Side-chain swaps in an antibody Fv against a Parcubacteria deaminase domain

Our target is a CMP/dCMP-type deaminase domain-containing protein from the Parcubacteria group: MEYTNITEEDRELIDAATTVIQKNFLYGKHHVGSAVRSKSGKIYVGVHLESQNIDVCAEHVAMGMVVSNGEREFDSIVAITMWDVPKPTIILPCNTCRELINFYGPETWVILEINGGPKKCKAKDLITLA

Our starting binder is an antibody Fv: VH: QVQLQESGPGLVKPSETLSLTCTVSGFKISLYDLHWVRQAPGKGLEWLGVIDTDGDTDYNTPFTSRLTISVDTSKNQFSLKLSSVTAADTAVYYCARGVGSFMNHWGQGTLVTVSS VL: EIVLTQSPDFQSVTPKEKVTITCRASQSINYLLHWYQQKPDQSPKLLIKHADELVYGIPSRFSGSGSGTDFTLTINSLEAEDAATYYCQQSFSSPATFGQGTKLEIK

Structure prediction before any mutation:
């Protein structure tokens, strides 16, 4: 799989996800933040929700905000964890997030951590990693 | 290239309203958080407020009754109005753009003097 | 409101020396602390975001560290052009606040 270098706009997306989880982190309840850029260029954010029986991924929340605001097309997405790491860290989407992102936008750029640096690939290419 | 430029009267009488406009280029203002910051002569930086991409405002506590930040997307401008000014409002006023609450692009600043 | 207290207020330093400026927050702000440089008659310029992330285009002699309440800006080998006032700023909670500033002068 080939990965693409991130842009300044991608760094802004990382910054948004980092900010939202740093503001809202709570042990046992909120560990991950996500940011989605729609095709209009607007950024939407979301925070993971955890309970004893249900987890709602931050990516699902952020994607839901895009749709709730009347948009349907996704450009790029990233998630940042503060769970069990020394500092906020980019994480790979889980299998359900990969399926959701691919279903709604297989050409959506997913930002991830490769060899100590951020890179990106398309959602359709993450499905094949499973 | 991203540019921000403040404009408005450099002299405002006490009790009147200070009104400034920030004109921007190189980006759509509807896609970024837009800030006003001021600096009294010889003093530090003071954050005044922000308007976010949803049009929601958040103002520094001392200014909540006097400050209005607004956006005109058709002109690619955003503005500040500060009512009932006194000499304590004399400062250089900066507009700035950022993601979240930090500001990575700033205007040149404009001095506003409040004097009779 | 979160108060940021910088130390020192002023520092006179020799070129090529290491300079350390601290910022202490009145409560934990995680990593949401940013550093700005302001030269005389200029606008502030962002140097460091999120405590330790060097902004693109900023010289590598600048670095940041810390989390929670105690943060440090370091200039590893000071150059004459680094004479400026430095501010920390938190973005953890509204209102955004700045430290009082640290003025660096070159001997």
């Amino acid at each position: 799989m080939e990965y693409t270098n991130i842009t300044e706009e991608d760094r802004e997306l990382i910054d948004a996800a980092t900010t939202v989880i740093q503001k809202n982190f709570l042990y046992g309840k909120h560990h991950v933040g996500s940011a989605v850029r729609s095709k209009s260029g607007k950024i939407y954010v979301g925070v993971h929700l955890e309970s004893q029986n249900i987890d709602v991924c931050a990516e699902h929340v952020a994607m839901g905000m895009v749709v709730s605001n009347g948009e349907r097309e996704f450009d790029s997405i990233v998630a940042i964890t503060m769970w069990d790491v020394p500092k906020p860290t980019i994480i790979l989407p889980c299998n359900t997030c990969r399926e959701l992102i691919n279903f709604y936008g297989p050409e959506t750029w997913v930002i991830l951590e490769i060899n100590g640096g951020p890179k990106k690939c398309k959602a359709k290419d993450l499905i094949t990693l499973a | 290239q991203v540019q921000l430029q403040e404009s408005g009267p450099g002299l405002v009488k006490p009790s009147e309203t200070l009104s400034l406009t920030c004109t921007v280029s190189g980006f759509k203002i509807s896609l970024y958080d837009l800030h006003w910051v001021r600096q009294a002569p010889g003093k530090g930086l003071e954050w005044l407020g922000v308007i976010d991409t949803d049009g929601d405002t958040d103002y520094n506590t001392p200014f909540t009754s006097r400050l209005t930040i607004s956006v005109d997307t058709s002109k690619n401008q955003f503005s500040l109005k500060l009512s009932s000014v006194t000499a304590a409002d004399t400062a250089v006023y900066y507009c700035a753009r950022g993601v979240g609450s930090f500001m990575n692009h700033w205007g040149q600043g404009t001095l506003v003097t409040v004097s009779s | 409101e979160i108060v940021l207290t910088q130390s020192p207020d002023f520092q006179s330093v020799t070129p090529k020396e290491k300079v350390t400026i601290t910022c202490r927050a009145s409560q934990s702000i995680n990593y949401l602390l940013h550093w700005y440089q302001q030269k005389p008659d200029q606008s502030p310029k962002l140097l460091i975001k999120h405590a330790d992330e060097l902004v693109y285009g900023i010289p590598s002699r600048f670095s940041g560290s810390g989390s929670g309440t105690d943060f440090t800006l370091t200039i590893n080998s000071l150059e004459a052009e680094d004479a400026a006032t430095y501010y920390c700023q938190q973005s953890f909670s509204s209102p955004a606040t700045f430290g009082q500033g640290t003025k660096l002068e070159i001997k």

Binder residues are marked HC for heavy chain or LC for light chain, and unmarked residues belong to the target. Numbering runs sequentially along each chain, with no antibody scheme. Every structure and binding effect here is a computer prediction, and none is measured.

Let's begin with the site, which is mostly a helical face of the target. HC Arg97 pairs with Glu12, while HC Phe102, LC Lys49 and LC His50 gather around Asp15. Further along, LC Asn30, LC Tyr31 and LC Leu32 meet Gln22. Off the helix, HC Leu31 rests against Gly41 and Lys42.

(1) Put simply, HC Gly100Ala is predicted to make this binder stick more tightly. Glycine at this CDR-H3 position has no stable contact, whereas alanine's methyl group sits against Asp15. Its neighbours engage too: HC Arg97 pairs with Glu8, HC Val99 reaches Ile43, and HC Asn104 hydrogen-bonds to Glu12. Alanine is less flexible, so it may steady the loop. We carry this swap forward.

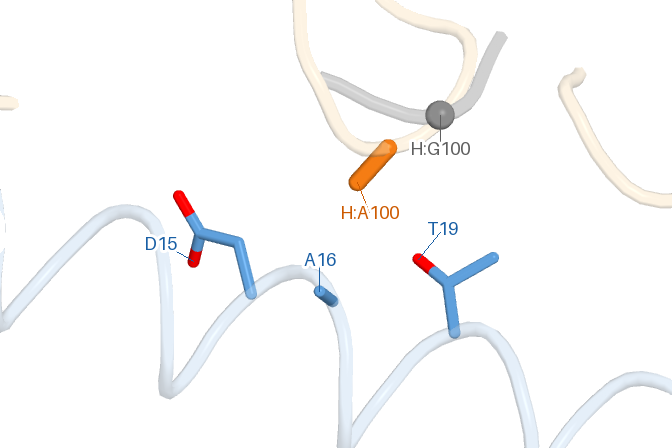
HC Gly100Ala beside Asp15, Ala16 and Thr19, with the old side chain gray, the new one orange and target residues blue. The close-ups each come from a single predicted structure, whose polar contacts are dashed; the description keeps to bonds found in a majority of the models.

(2) Basically, LC Lys49Tyr pushes predicted binding sharply downward from the best design so far. This framework lysine lies against Asp15 and forms a salt bridge with it. With tyrosine, the binder cannot be placed reliably. A bulky, neutral ring is presumably a poor substitute for a positive charge facing an acid.

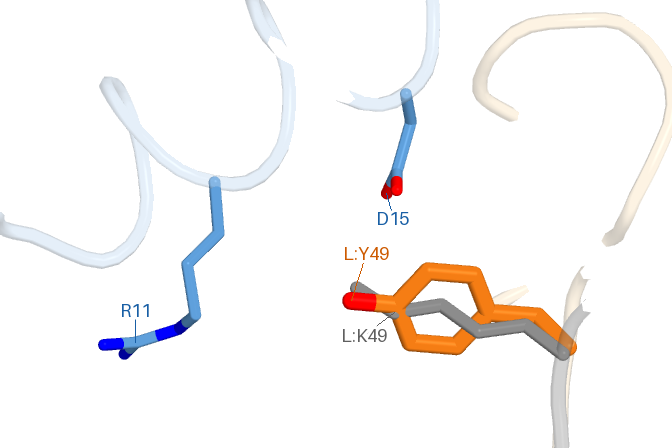
LC Lys49Tyr, overlaid on the earlier pose, near Arg11 and Asp15.

(3) The HC Leu31Asn variant roughly keeps its predicted affinity. Like leucine, asparagine in this CDR-H1 spot touches Gly41 and Lys42, and it adds a hydrogen bond to the Ser40 backbone. That bond may only repay the cost of taking the amide out of water. Leucine stays.

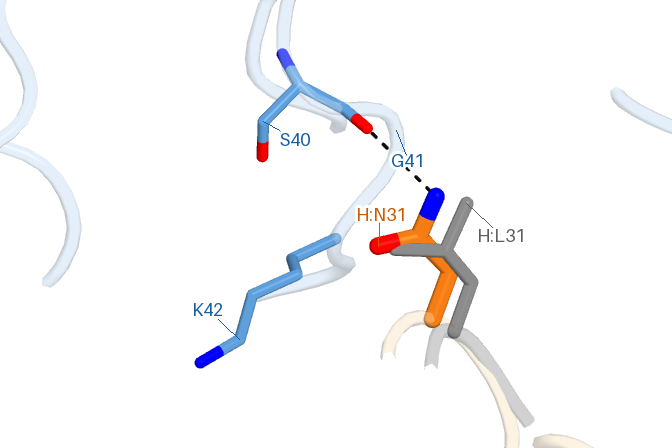
HC Leu31Asn with Ser40, Gly41 and Lys42.

(4) With HC Ala100Gly and LC Phe92Leu, the modelled grip is worse. Glycine gives up Asp15 and only grazes Thr19. In CDR-L3, phenylalanine brushes Gln22 and Lys23, and leucine brushes just Lys23. HC Val99 also loses Ile43, and LC Tyr31 loses Lys87. Undoing our first swap could explain the decline, though the leucine's share is unknown.

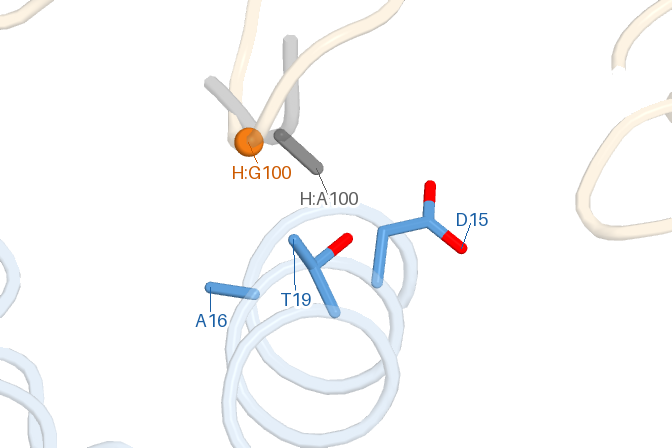
HC Ala100Gly beside Asp15, Ala16 and Thr19.

(5) HC Phe102Lys and HC Asn104His together are expected to make the binder stick far less tightly. In CDR-H3, the phenylalanine lies against Asp15 and the asparagine hydrogen-bonds to Glu12. The variant has no trustworthy placement, so we cannot read its contacts, and this pair alone cannot tell us which swap matters.

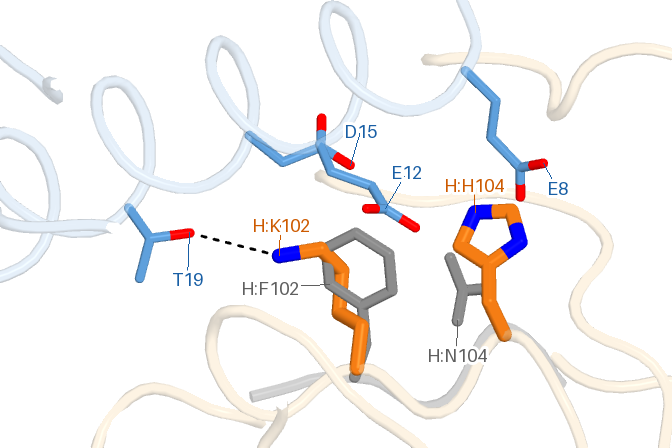
HC Phe102Lys and HC Asn104His with Glu8, Glu12, Asp15 and Thr19.

(6) LC Tyr31His basically leaves computed binding where it is. Tyrosine, in CDR-L1, touches Gln22, Lys87 and Pro88 and hydrogen-bonds to the Pro86 backbone. Histidine keeps the backbone bond to Gln22 and adds a side-chain one, but lets the other residues go. Gain and loss may cancel, and we keep tyrosine.

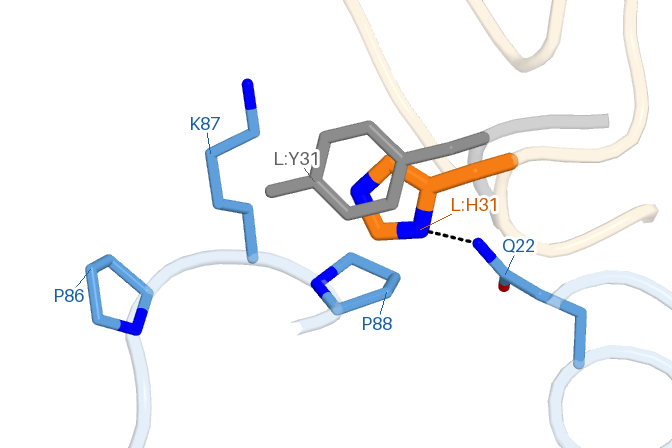
LC Tyr31His among Gln22, Pro86, Lys87 and Pro88.

(7) The HC Ala100Asp variant loses predicted affinity. Where alanine meets Asp15, aspartate leans on Thr19. Meanwhile HC Val99 leaves Ile43, and HC Asn104 drops its bond to Glu12. A likely reading is that Asp15 repels the new negative charge, shifting the loop.

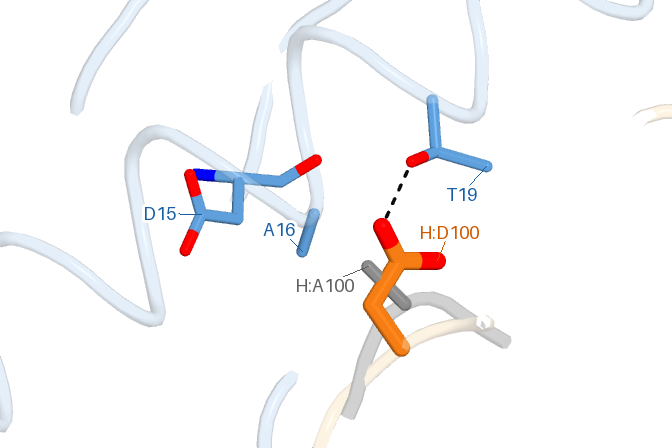
HC Ala100Asp near Asp15, Ala16 and Thr19.

(8) With HC Leu31Ala, the binder is predicted to grip about the same. The shorter side chain keeps Gly41 but no longer reaches Lys42, while HC Lys28 gains a hydrogen bond to the Ser40 backbone. Leucine's bulk seems dispensable, but this swap is not carried forward.

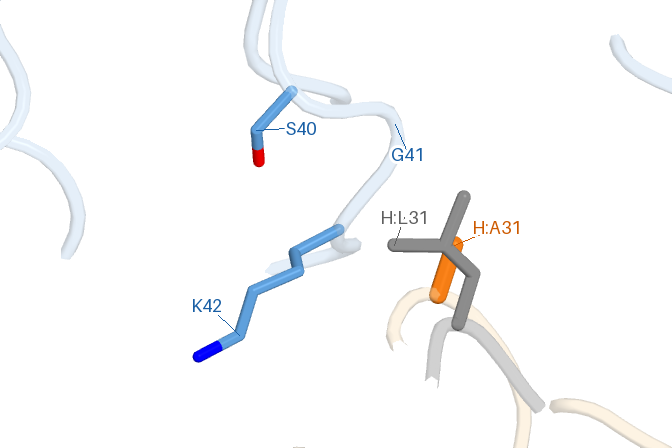
HC Leu31Ala beside Ser40, Gly41 and Lys42.

(9) Put simply, HC Phe102Lys alone makes the modelled binder stick much less tightly. Lysine still lies against Asp15, but forms no salt bridge. HC Ala100 moves from Asp15 to Thr19, HC Val99 loses Ile43, and LC His50 loses a hydrogen bond to Thr19. You might expect a positive charge to suit an acidic neighbour, yet this position seems to need nonpolar packing.

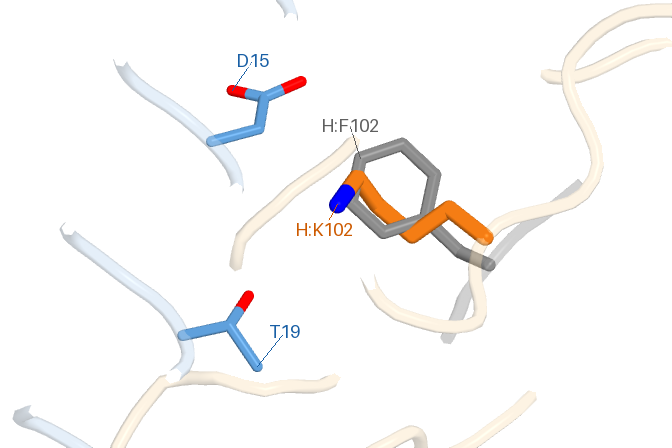
HC Phe102Lys with Asp15 and Thr19.

(10) HC Leu31Ile pushes predicted binding essentially nowhere. Isoleucine covers Gly41 and Lys42 just as leucine does, so moving the branch point of a hydrophobic side chain appears to matter little here. The best design so far is unchanged.

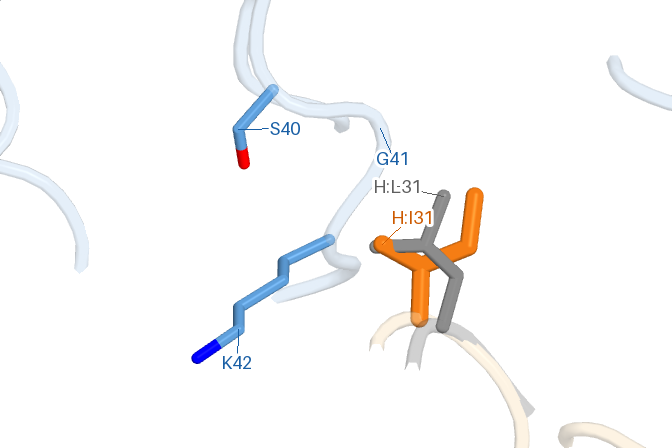
HC Leu31Ile near Ser40, Gly41 and Lys42.

(11) The LC Tyr31Gln variant gains predicted affinity. Glutamine gives up tyrosine's contacts with Pro86, Lys87 and Pro88, and both touches and hydrogen-bonds to Gln22. Amides can pair well, since each donates and accepts hydrogen bonds. But histidine also bonds to Gln22 without any gain, so the contacts don't fully explain this. We keep the swap alongside HC Gly100Ala.

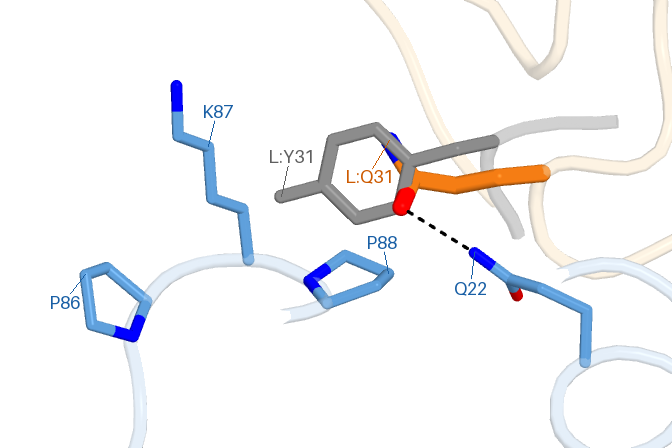
LC Tyr31Gln with Gln22, Pro86, Lys87 and Pro88.

(12) With HC Leu31Ser and LC Asn30His, the computed grip is far worse. Beforehand, the leucine touches Gly41 and Lys42, and the CDR-L1 asparagine hydrogen-bonds to the Gln22 backbone. Afterwards, the binder's position is uncertain. The tolerance of HC position 31 casts suspicion on the histidine, but neither swap is tested alone.

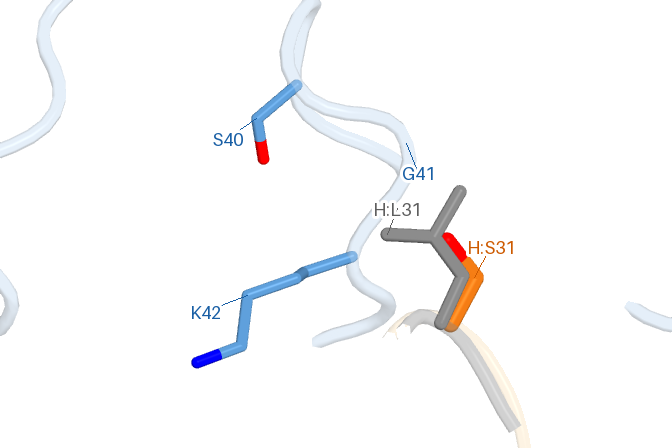
HC Leu31Ser, superimposed on the earlier pose, beside Ser40, Gly41 and Lys42.

(13) HC Phe102Lys, now in the design carrying LC Gln31, is again predicted to make the binder stick far less tightly. The ring that lies against Asp15 is gone, and this time no dependable binding arrangement emerges. The cost of partly burying a charge could explain the result in both backgrounds.

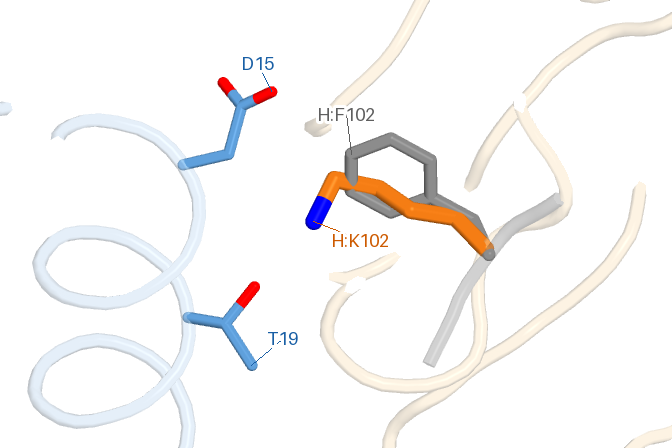
HC Phe102Lys, overlaid on the earlier pose, near Asp15 and Thr19.

(14) Basically, HC Asn104Ser with LC Tyr56Ser leaves expected binding level. The asparagine's bond to Glu12 and the CDR-L2 tyrosine's contact with Arg11 disappear, and neither serine finds a lasting partner. HC Arg97 and HC His105 also lose their links to Glu8. These contacts may add little, perhaps because water readily replaces them. We keep neither swap.

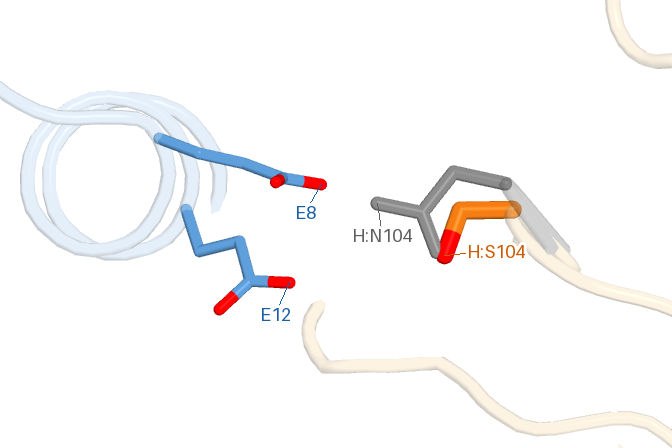
HC Asn104Ser with Glu8 and Glu12.

(15) The variant combining HC Leu31Asn and HC Phe102Ile gains modelled affinity. Asparagine keeps Gly41, releases Lys42 and bonds to the Ser40 backbone, while isoleucine takes over the nonpolar contact with Asp15. HC His105 settles against Glu8, although HC Asp54 loses its salt bridge to Lys42 and HC Ala100 leaves Asp15. The asparagine alone is neutral in an earlier background, which hints at isoleucine or the combination, without settling it. We carry both forward.

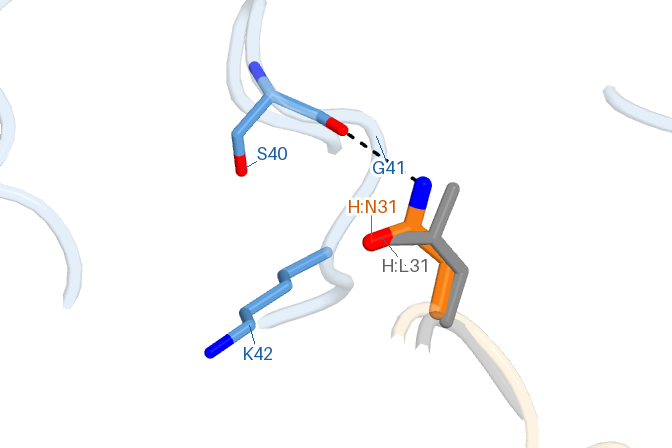
HC Leu31Asn beside Ser40, Gly41 and Lys42.

(16) With HC Lys28Glu, the predicted grip is about the same. This CDR-H1 lysine only skims Ser40, and glutamate makes no consistent contact. The position is probably too peripheral for charge reversal to matter, and lysine stays.

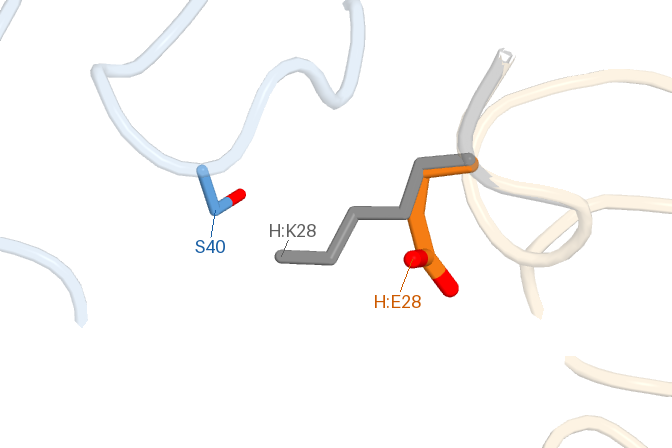
HC Lys28Glu near Ser40.

(17) Put simply, LC Leu32Pro is predicted to make this binder stick much less tightly. Leucine spans Thr19, Gln22 and Lys23, whereas proline reaches only Gln22. New contacts from LC His50 to Gln22 and LC Phe92 to Lys23 do not compensate. Proline covers less of the helix, and its constrained backbone may distort CDR-L1.

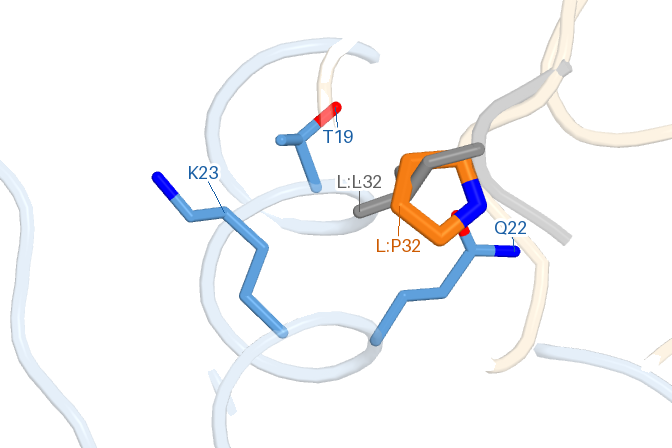
LC Leu32Pro with Thr19, Gln22 and Lys23.

The best design overall is therefore variant 15, carrying HC Leu31Asn, HC Gly100Ala, HC Phe102Ile and LC Tyr31Gln. Its interface is confidently modelled, and it is predicted to bind far better than the start.

Here is its sequence: VH: QVQLQESGPGLVKPSETLSLTCTVSGFKISNYDLHWVRQAPGKGLEWLGVIDTDGDTDYNTPFTSRLTISVDTSKNQFSLKLSSVTAADTAVYYCARGVASIMNHWGQGTLVTVSS VL: EIVLTQSPDFQSVTPKEKVTITCRASQSINQLLHWYQQKPDQSPKLLIKHADELVYGIPSRFSGSGSGTDFTLTINSLEAEDAATYYCQQSFSSPATFGQGTKLEIK

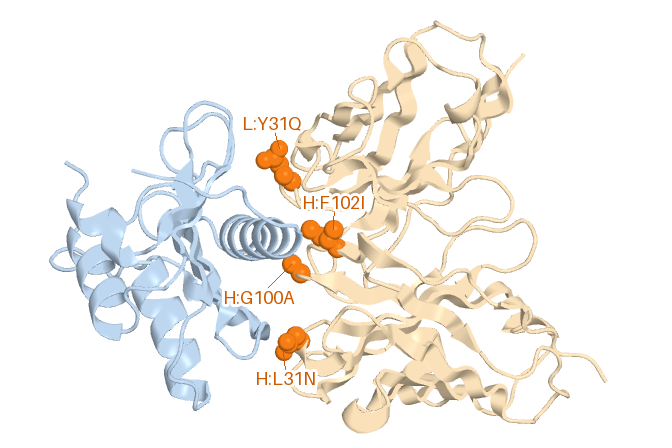
The whole final complex, with the target pale blue, the binder pale orange and side chains that differ from the start as orange spheres.

So what does this target want? Around Asp15, the predictions favor a positive charge at LC position 49, a small alanine over glycine or aspartate at HC position 100, and a nonpolar side chain such as isoleucine at HC position 102. HC Arg97 pairs with the nearby glutamates, though no swap tests it. Around Gln22, they favor glutamine at LC position 31, leucine at LC position 32 and, less certainly, asparagine at LC position 30.

The predictions leave room for change at HC positions 28, 31 and 104 and LC position 56. They argue against an acid at HC position 100, lysine at HC position 102, tyrosine at LC position 49 and proline at LC position 32. Overall, they favor close packing along the helix, with positive charge placed where it can form a salt bridge.